# Tuning a minibinder against dihydrofolate reductase

The target is dihydrofolate reductase from Eubacteriales: MLSIIVAIAKNNVIGNDNKLIWHISEDLKRFKEITSGKTIVMGRKTFESLPGVLPNRKHIILTRDKNFKVNSECVEIIYDFDELLNKYKNSDDEVFIIGGGEIYKQLLPYSNKLYLTKINKDFDGDTYFPQINYNDFKIDYESDVITDEKSGLEYKFINLSRLS

The starting minibinder is: DEELEKLIREFEKKVEEVEKGEGLDVLKFDFDKFMSNFNISEEEREKFIDFLEDFLLATKNKDAKHLIYLMLMYLKLN

The predicted pose of the binder on its target:
Amino acid sequence: MLSIIVAIAKNNVIGNDNKLIWHISEDLKRFKEITSGKTIVMGRKTFESLPGVLPNRKHIILTRDKNFKVNSECVEIIYDFDELLNKYKNSDDEVFIIGGGEIYKQLLPYSNKLYLTKINKDFDGDTYFPQINYNDFKIDYESDVITDEKSGLEYKFINLSRLS
Amino acid sequence: DEELEKLIREFEKKVEEVEKGEGLDVLKFDFDKFMSNFNISEEEREKFIDFLEDFLLATKNKDAKHLIYLMLMYLKLN
């Protein structure tokens, strides 16, 4: 089954062309705890923005560029959106979509769970998360507001499950 | 402490190279190779992370901030 994990600014920004817009230490810890031992799905730009292949995770890169290659046993490239859906949509394994903006937009309608970090500040950016119809989801978990000690950013964690 | 101080100095040099535009490509930086030069304890690793979080906030150059952030991601996700 497909799940999304994403941090979203108050104004719905999720990125700025591979440049840093925020750092929240507990968000990285949450990302590690949720995705370790799992399969992660991303676009090419997101893969190229990582500090290398992440340990203990199978990486699936969704791209239409058939010339794109990665030499790693932990990386699989899928060139066809329907192939990805057929393989993972009804799988017993939870597969995590980690970006970027186009990949989130394409896969949100097929995602059963959303693991959100909601940041209570507006940021300038060029990439936005698609509109969520919250009537389609129930809240499984919602944290209190948390303040990041170093930056002072306020945020919360929200986990959603799609209603049938 | 001596390994941690060496690690900090060597990483600061890489950040400075980025700030000066001296040919270091942030997206091609090999974090595994860089870190393999140091043998730090878990306590020293946590101290380095704390240093990097302060360094990130103090740094203005966008490419330098990006390198520091990628090091934090590398350390926290490994």

Every structure and every verdict on binding here comes from computation rather than measurement.

## Round 1: Leu70Lys

The binder's Leu70, on helix 4, rests against the target's Pro51. What happens when it becomes lysine?

The swap is predicted to strengthen binding, and this design becomes the baseline, the one to beat. Lys70 hydrogen-bonds to the backbone of target Glu48 and lies along Ser49, Leu50 and Pro51. Elsewhere, binder Leu27, Glu53 and His66 gain packing with target Glu48, His23 and Asn18, respectively. The benefit may come from this broader fit rather than the hydrogen bond itself.

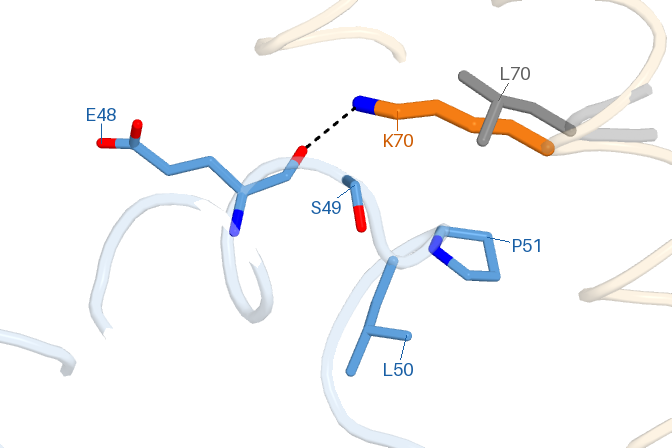
Leu70Lys, with the old side chain gray, the new one orange, and target Glu48, Ser49, Leu50 and Pro51 blue. Only one of the repeated predictions is pictured each time, with dashes for its possible hydrogen bonds; a bond that most other predictions lack is treated as absent in the text.

## Round 2: His66Tyr, Leu72Met and Leu77Ile

On helix 4, His66 hydrogen-bonds to the backbone of target Asn18 and touches Lys19, while Leu72 meets target His23. Leu77 nestles among target Leu28, Phe31, Lys32 and Leu54, with a backbone hydrogen bond to Arg57. How does changing all three play out?

The variant comes out far behind in the prediction and is dropped. Tyr66 touches target Asn18 and Ser49 without the hydrogen bond, and Ile77 loses target Lys32. Met72 keeps target His23, but binder Glu53 loses its hold on that residue. Lost hydrogen bonds and isoleucine's branching near the backbone could both contribute.

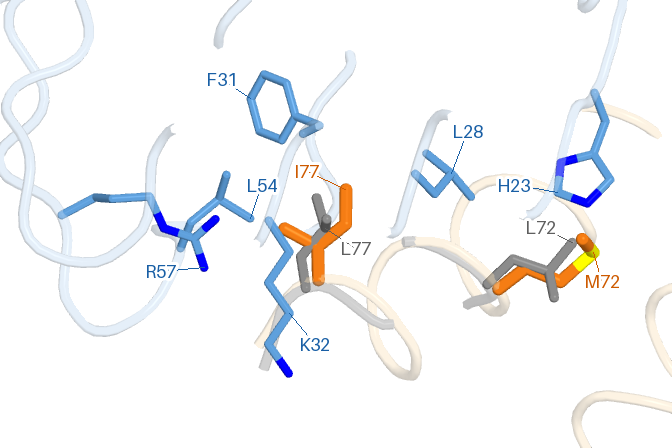
Leu77Ile and Leu72Met with target His23, Leu28, Phe31, Lys32, Leu54 and Arg57.

## Round 3: Lys76Arg

Lys76, late in helix 4, hydrogen-bonds to target Ser25 and leans on Leu28. Does exchanging one positive side chain for another matter?

Arginine comes out ahead in the prediction and joins the baseline. It keeps both contacts and reaches target Lys29, although binder Lys70 and Met73 let go of target Pro51 and Leu50, respectively. Its broad, flat tip may add enough packing to outweigh the like charge of Lys29.

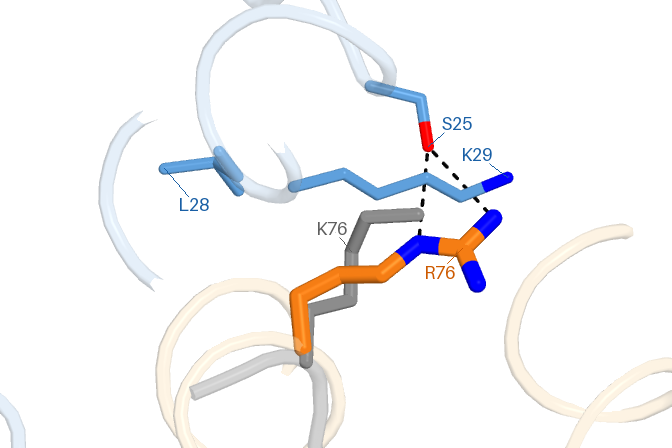
Lys76Arg with target Ser25, Leu28 and Lys29.

## Round 4: Lys62Asn, Leu72Phe and Leu77Lys

Along helix 4, Lys62 has no lasting partner, Leu72 touches target His23, and Leu77 occupies the patch around target Leu28, Phe31 and Leu54. What do asparagine, phenylalanine and lysine do in their places?

This design is expected to be a far weaker binder, so the baseline stands. The prediction cannot place it reliably on the target, leaving its contacts unknown. Burying a charge in a hydrophobic patch at position 77 is a plausible cause, but the other swaps may share the blame.

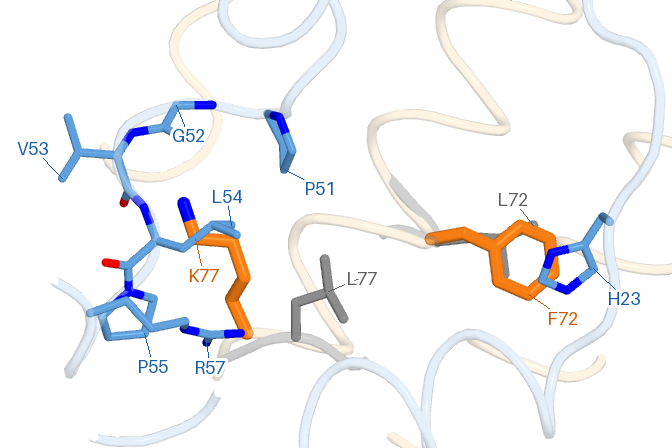
Leu77Lys and Leu72Phe laid onto the baseline's pose, with target residues including His23, Pro51, Leu54 and Arg57.

## Round 5: Tyr74Gln

Tyr74, on helix 4, sits against target Pro51. What if a polar amide replaces its ring?

Predicted binding is about the same, and the baseline keeps tyrosine. Gln74 still meets the proline, and binder Met73 regains target Leu50. The contact apparently does not require an aromatic ring.

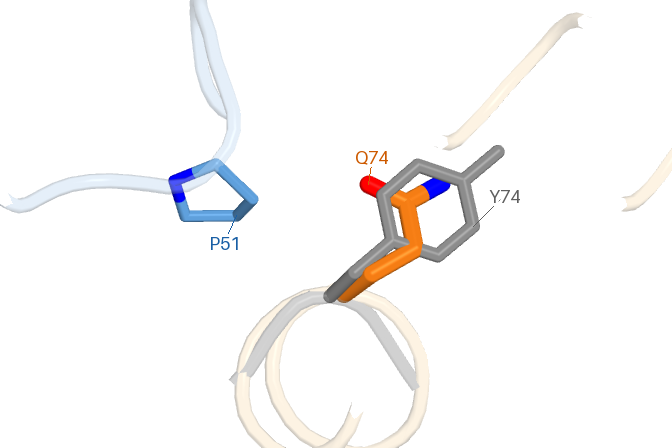
Tyr74Gln beside target Pro51.

## Round 6: Asp50Ser

The binder's Asp50, on helix 3, forms a salt bridge with target Lys150. How does uncharged serine compare?

The two come out level in the prediction, and aspartate stays. Ser50 hydrogen-bonds to the same lysine, which may make up for the lost charge pair.

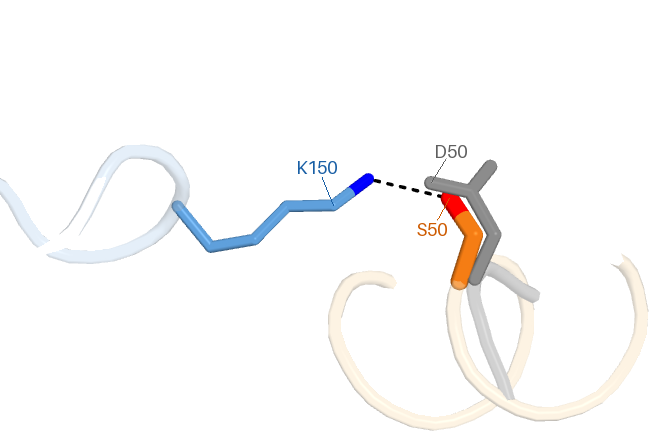
Asp50Ser beside target Lys150.

## Round 7: His66Arg

In the current baseline, His66 on helix 4 only grazes target Asn18. What does a longer, positive side chain do here?

The prediction hardly moves, and the swap is set aside. Arg66 also just brushes Asn18, so its extra reach seems to find no partner.

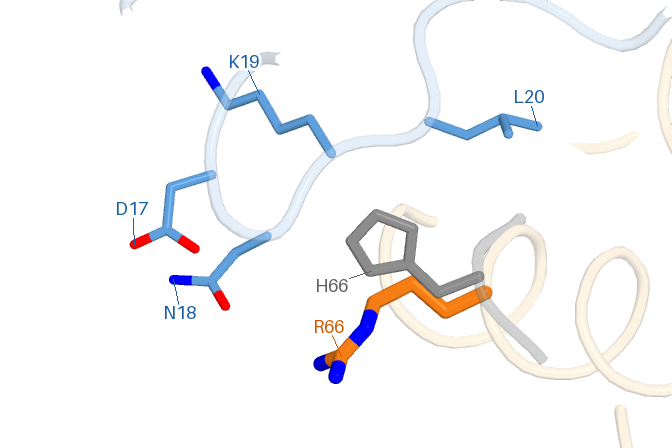
His66Arg with target Asp17, Asn18, Lys19 and Leu20.

## Round 8: Tyr74Phe

Binder Tyr74 contacts target Pro51. Does removing its hydroxyl make a difference?

The variant is expected to bind about equally well, leaving the baseline as it is. Phe74 keeps the proline contact, suggesting that the hydroxyl contributes little.

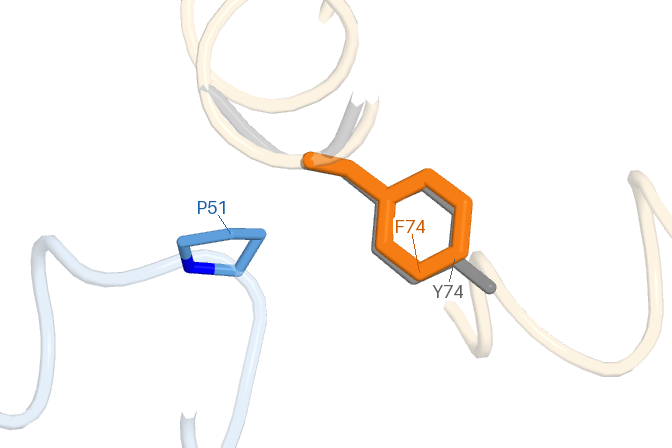
Tyr74Phe beside target Pro51.

## Round 9: Lys65Ile

Lys65, on helix 4, lies against target Leu20. How does a fully hydrophobic side chain fare next to that leucine?

It draws level in the prediction and is not kept. Ile65 touches Leu20 and nothing new, so lysine's carbon chain may already supply the available packing.

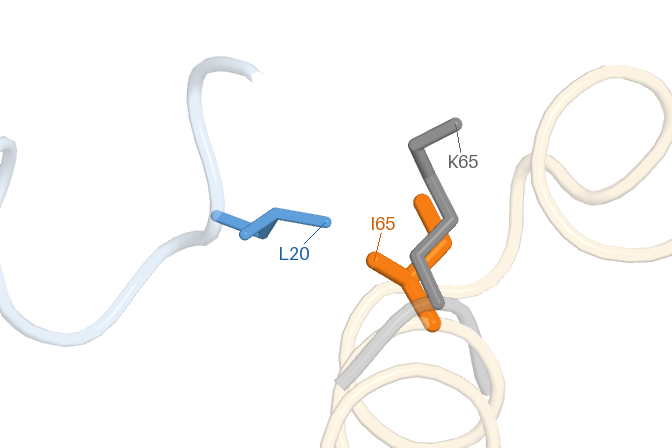
Lys65Ile beside target Leu20.

## Round 10: Leu27Tyr

Leu27, in a binder loop, rests on target Glu48. What follows from putting a larger aromatic residue there?

Predicted binding is essentially unchanged, and leucine remains. Tyr27 makes only glancing contact with Glu48, which suggests that little depends on this spot.

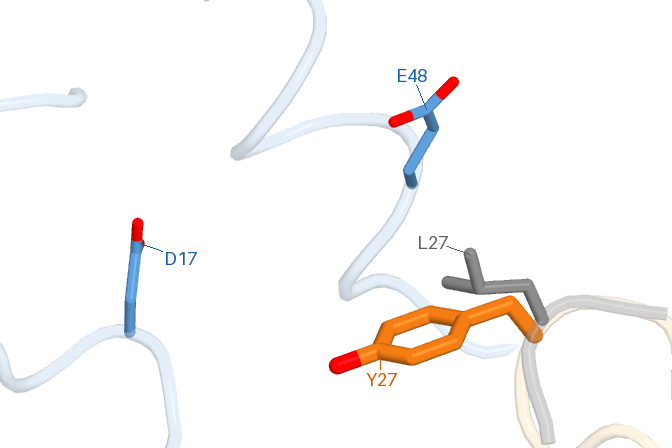
Leu27Tyr with target Asp17 and Glu48.

## Round 11: Leu27Val, Asp50Gly and Glu53Arg

Binder Leu27 touches target Glu48, and Asp50 pairs with target Lys150. Glu53, on helix 3, hydrogen-bonds to target His23 and Ser25 and lies against His23 and Lys150. What happens when the first two shrink and the third reverses its charge?

Together the swaps are predicted to weaken binding, and none is kept. Val27 holds its contact, but Gly50 gives up the salt bridge, and binder Leu57 loses target Lys150. Arg53 keeps the bond to target His23 and pairs with Asp148, yet loses Ser25. The losses may outweigh the new pairing, and glycine may also loosen the helix.

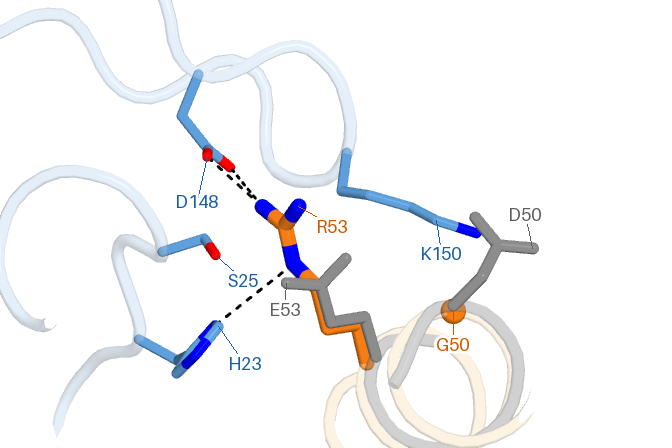
Glu53Arg and Asp50Gly with target His23, Ser25, Asp148 and Lys150.

## Round 12: Lys70Ile

Binder Lys70 now hydrogen-bonds to the backbone of target Glu48 and touches Ser49. How does a branched, nonpolar residue compare?

It comes out neither ahead nor behind in the prediction, so lysine stays. Ile70 trades those contacts for target Pro51, and binder Met73 loses target Leu28. The hydrogen bond therefore seems dispensable. The contacts do not explain why isoleucine matches lysine when leucine trails it in an earlier background.

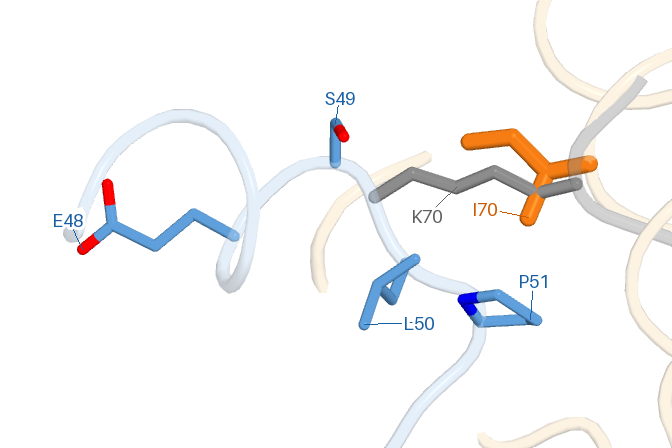
Lys70Ile with target Glu48, Ser49, Leu50 and Pro51.

## Round 13: Met73Ile

Met73, on helix 4, spans target Leu28 and Pro51. What does a shorter, stiffer side chain change?

Expected binding stays much the same, as does the baseline. Ile73 keeps both partners, and binder Lys70 gains target Leu50 and Pro51. That may offset losses at binder Leu77 and Asn78, which give up backbone hydrogen bonds to target Arg57 and Lys32, along with Leu77's packing on target Leu28.

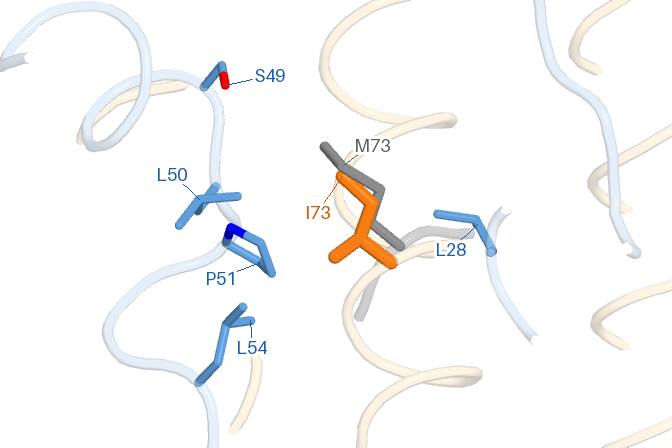
Met73Ile with target Leu28, Ser49, Leu50, Pro51 and Leu54.

## Round 14: Met73Ser

What if the same methionine, between target Leu28 and Pro51, becomes a small, polar serine?

The prediction is again roughly even, and methionine is retained. Ser73 touches only Pro51, while binder Lys70 adds a hydrogen bond to the backbone of target Leu50. Either that bond compensates, or bulk at position 73 may matter little.

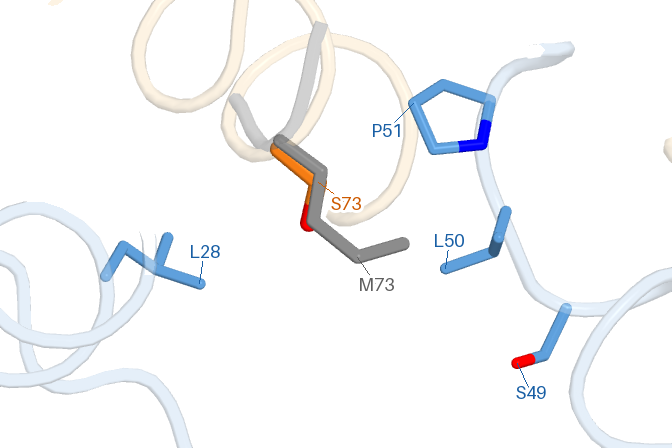
Met73Ser with target Leu28, Ser49, Leu50 and Pro51.

## Round 15: Lys62Glu, Tyr69His and Tyr74Gln

On helix 4, Lys62 has no regular target contact, Tyr69 lies against target Leu20 and His23, and Tyr74 meets target Pro51. What comes of a charge reversal and two smaller side chains?

The result is expected to be a stronger binder, and all three swaps enter the baseline. Glu62 reaches target Lys19, while His69 and Gln74 keep their predecessors' partners. Binder Lys70 regains target Leu50 and Pro51, and Met73 regains Leu50.

A negative charge may suit the neighborhood of Lys19, although no salt bridge appears. Since Tyr74Gln alone is neutral in round 5, the gain probably involves position 62, position 69 or the combination.

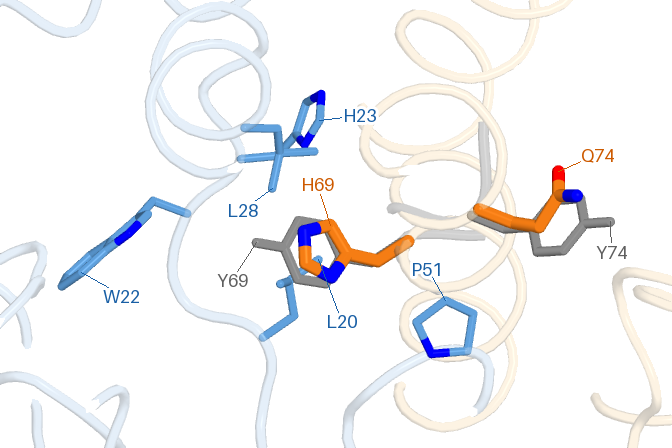
Tyr69His and Tyr74Gln with target Leu20, Trp22, His23, Leu28 and Pro51.

## Round 16: Asp32Lys

The binder's Asp32, on helix 2, makes no persistent contact with the target. Does reversing its charge register?

Predicted binding barely shifts, and the swap is left out. The lysine finds no steady partner either, probably because it lies too far from the target.

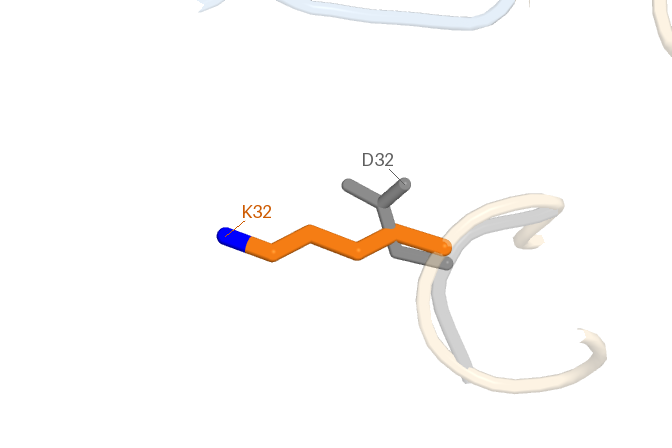
Asp32Lys, with no target residue near enough to be drawn.

## Round 17: Glu5Asn, Ile8Lys and His66Arg

Glu5 and Ile8, on helix 1, have no stable target contacts, while His66 now touches target Asn18 and hydrogen-bonds to its backbone. How do these three swaps fare together?

They come out about even in the prediction, so the baseline holds. Asn5 and Lys8 stay off the interface, Arg66 only skims target Asn18, and binder Asp54 loses packing against target Lys150. The hydrogen bond from position 66 appears to be optional.

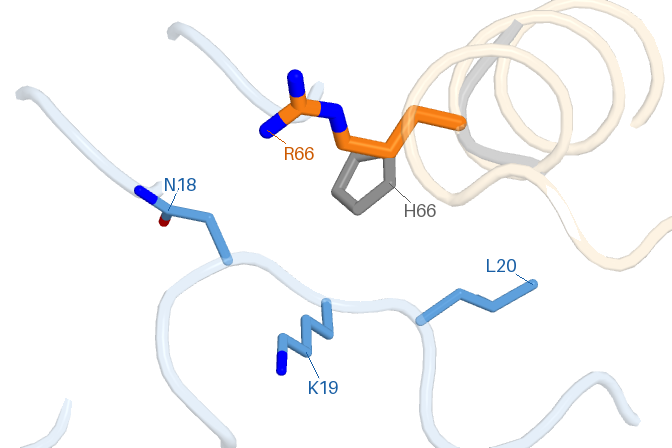
His66Arg with target Asn18, Lys19 and Leu20.

## Round 18: Glu53Met, Arg76Tyr and Leu77Met

Binder Glu53 hydrogen-bonds to target His23 and Ser25. Arg76 also bonds to Ser25 and touches target Leu28 and Lys29, while Leu77 fills the patch beside target Lys32. What happens with two methionines and a tyrosine?

The combination is predicted to weaken binding and is discarded. Met53 keeps its packing but neither hydrogen bond, Tyr76 retains arginine's partners, and Met77 loses target Lys32. Binder Asp50 also loses its salt bridge to target Lys150. The thinner polar network is a likely cause, though no single swap can be blamed.

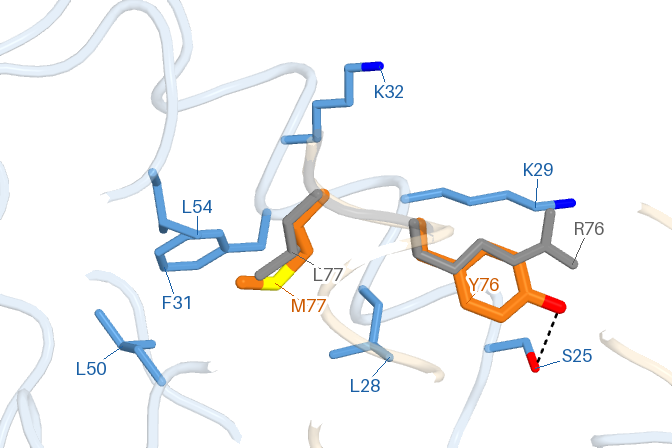
Leu77Met and Arg76Tyr with target Ser25, Leu28, Lys29, Phe31, Lys32, Leu50 and Leu54.

## What this target wants from a binder

The best design carries Lys62Glu, Tyr69His, Leu70Lys, Tyr74Gln and Lys76Arg. It is expected to be a far stronger binder than the start, and its interface is predicted with confidence.

Its sequence is: DEELEKLIREFEKKVEEVEKGEGLDVLKFDFDKFMSNFNISEEEREKFIDFLEDFLLATKNEDAKHLIHKMLMQLRLN

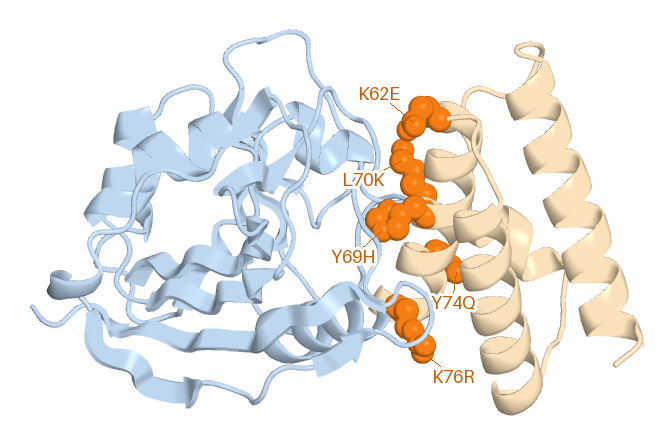
The whole final complex, with the target pale blue, the binder pale orange and the side chains that differ from the start as orange spheres.

The predictions favor an interface carried by binder helices 3 and 4. Leucine at 77 fits among target Leu28, Phe31, Lys32 and Leu54, and glutamate at 53 bonds to target His23 and Ser25. Every design that falls behind alters at least one of these two positions, though always alongside other swaps.

Single swaps support arginine at 76 and lysine over leucine at 70, where isoleucine does about as well as lysine. Glu62, His69 and Gln74 are favored as a group. Position 50 accepts aspartate or serine opposite target Lys150, and positions 27, 65, 66, 73 and 74 tolerate the single swaps tried.

On the evidence of combined swaps, the predictions favor avoiding a charge or a different shape at 77, a positive or nonpolar residue at 53, and glycine at 50.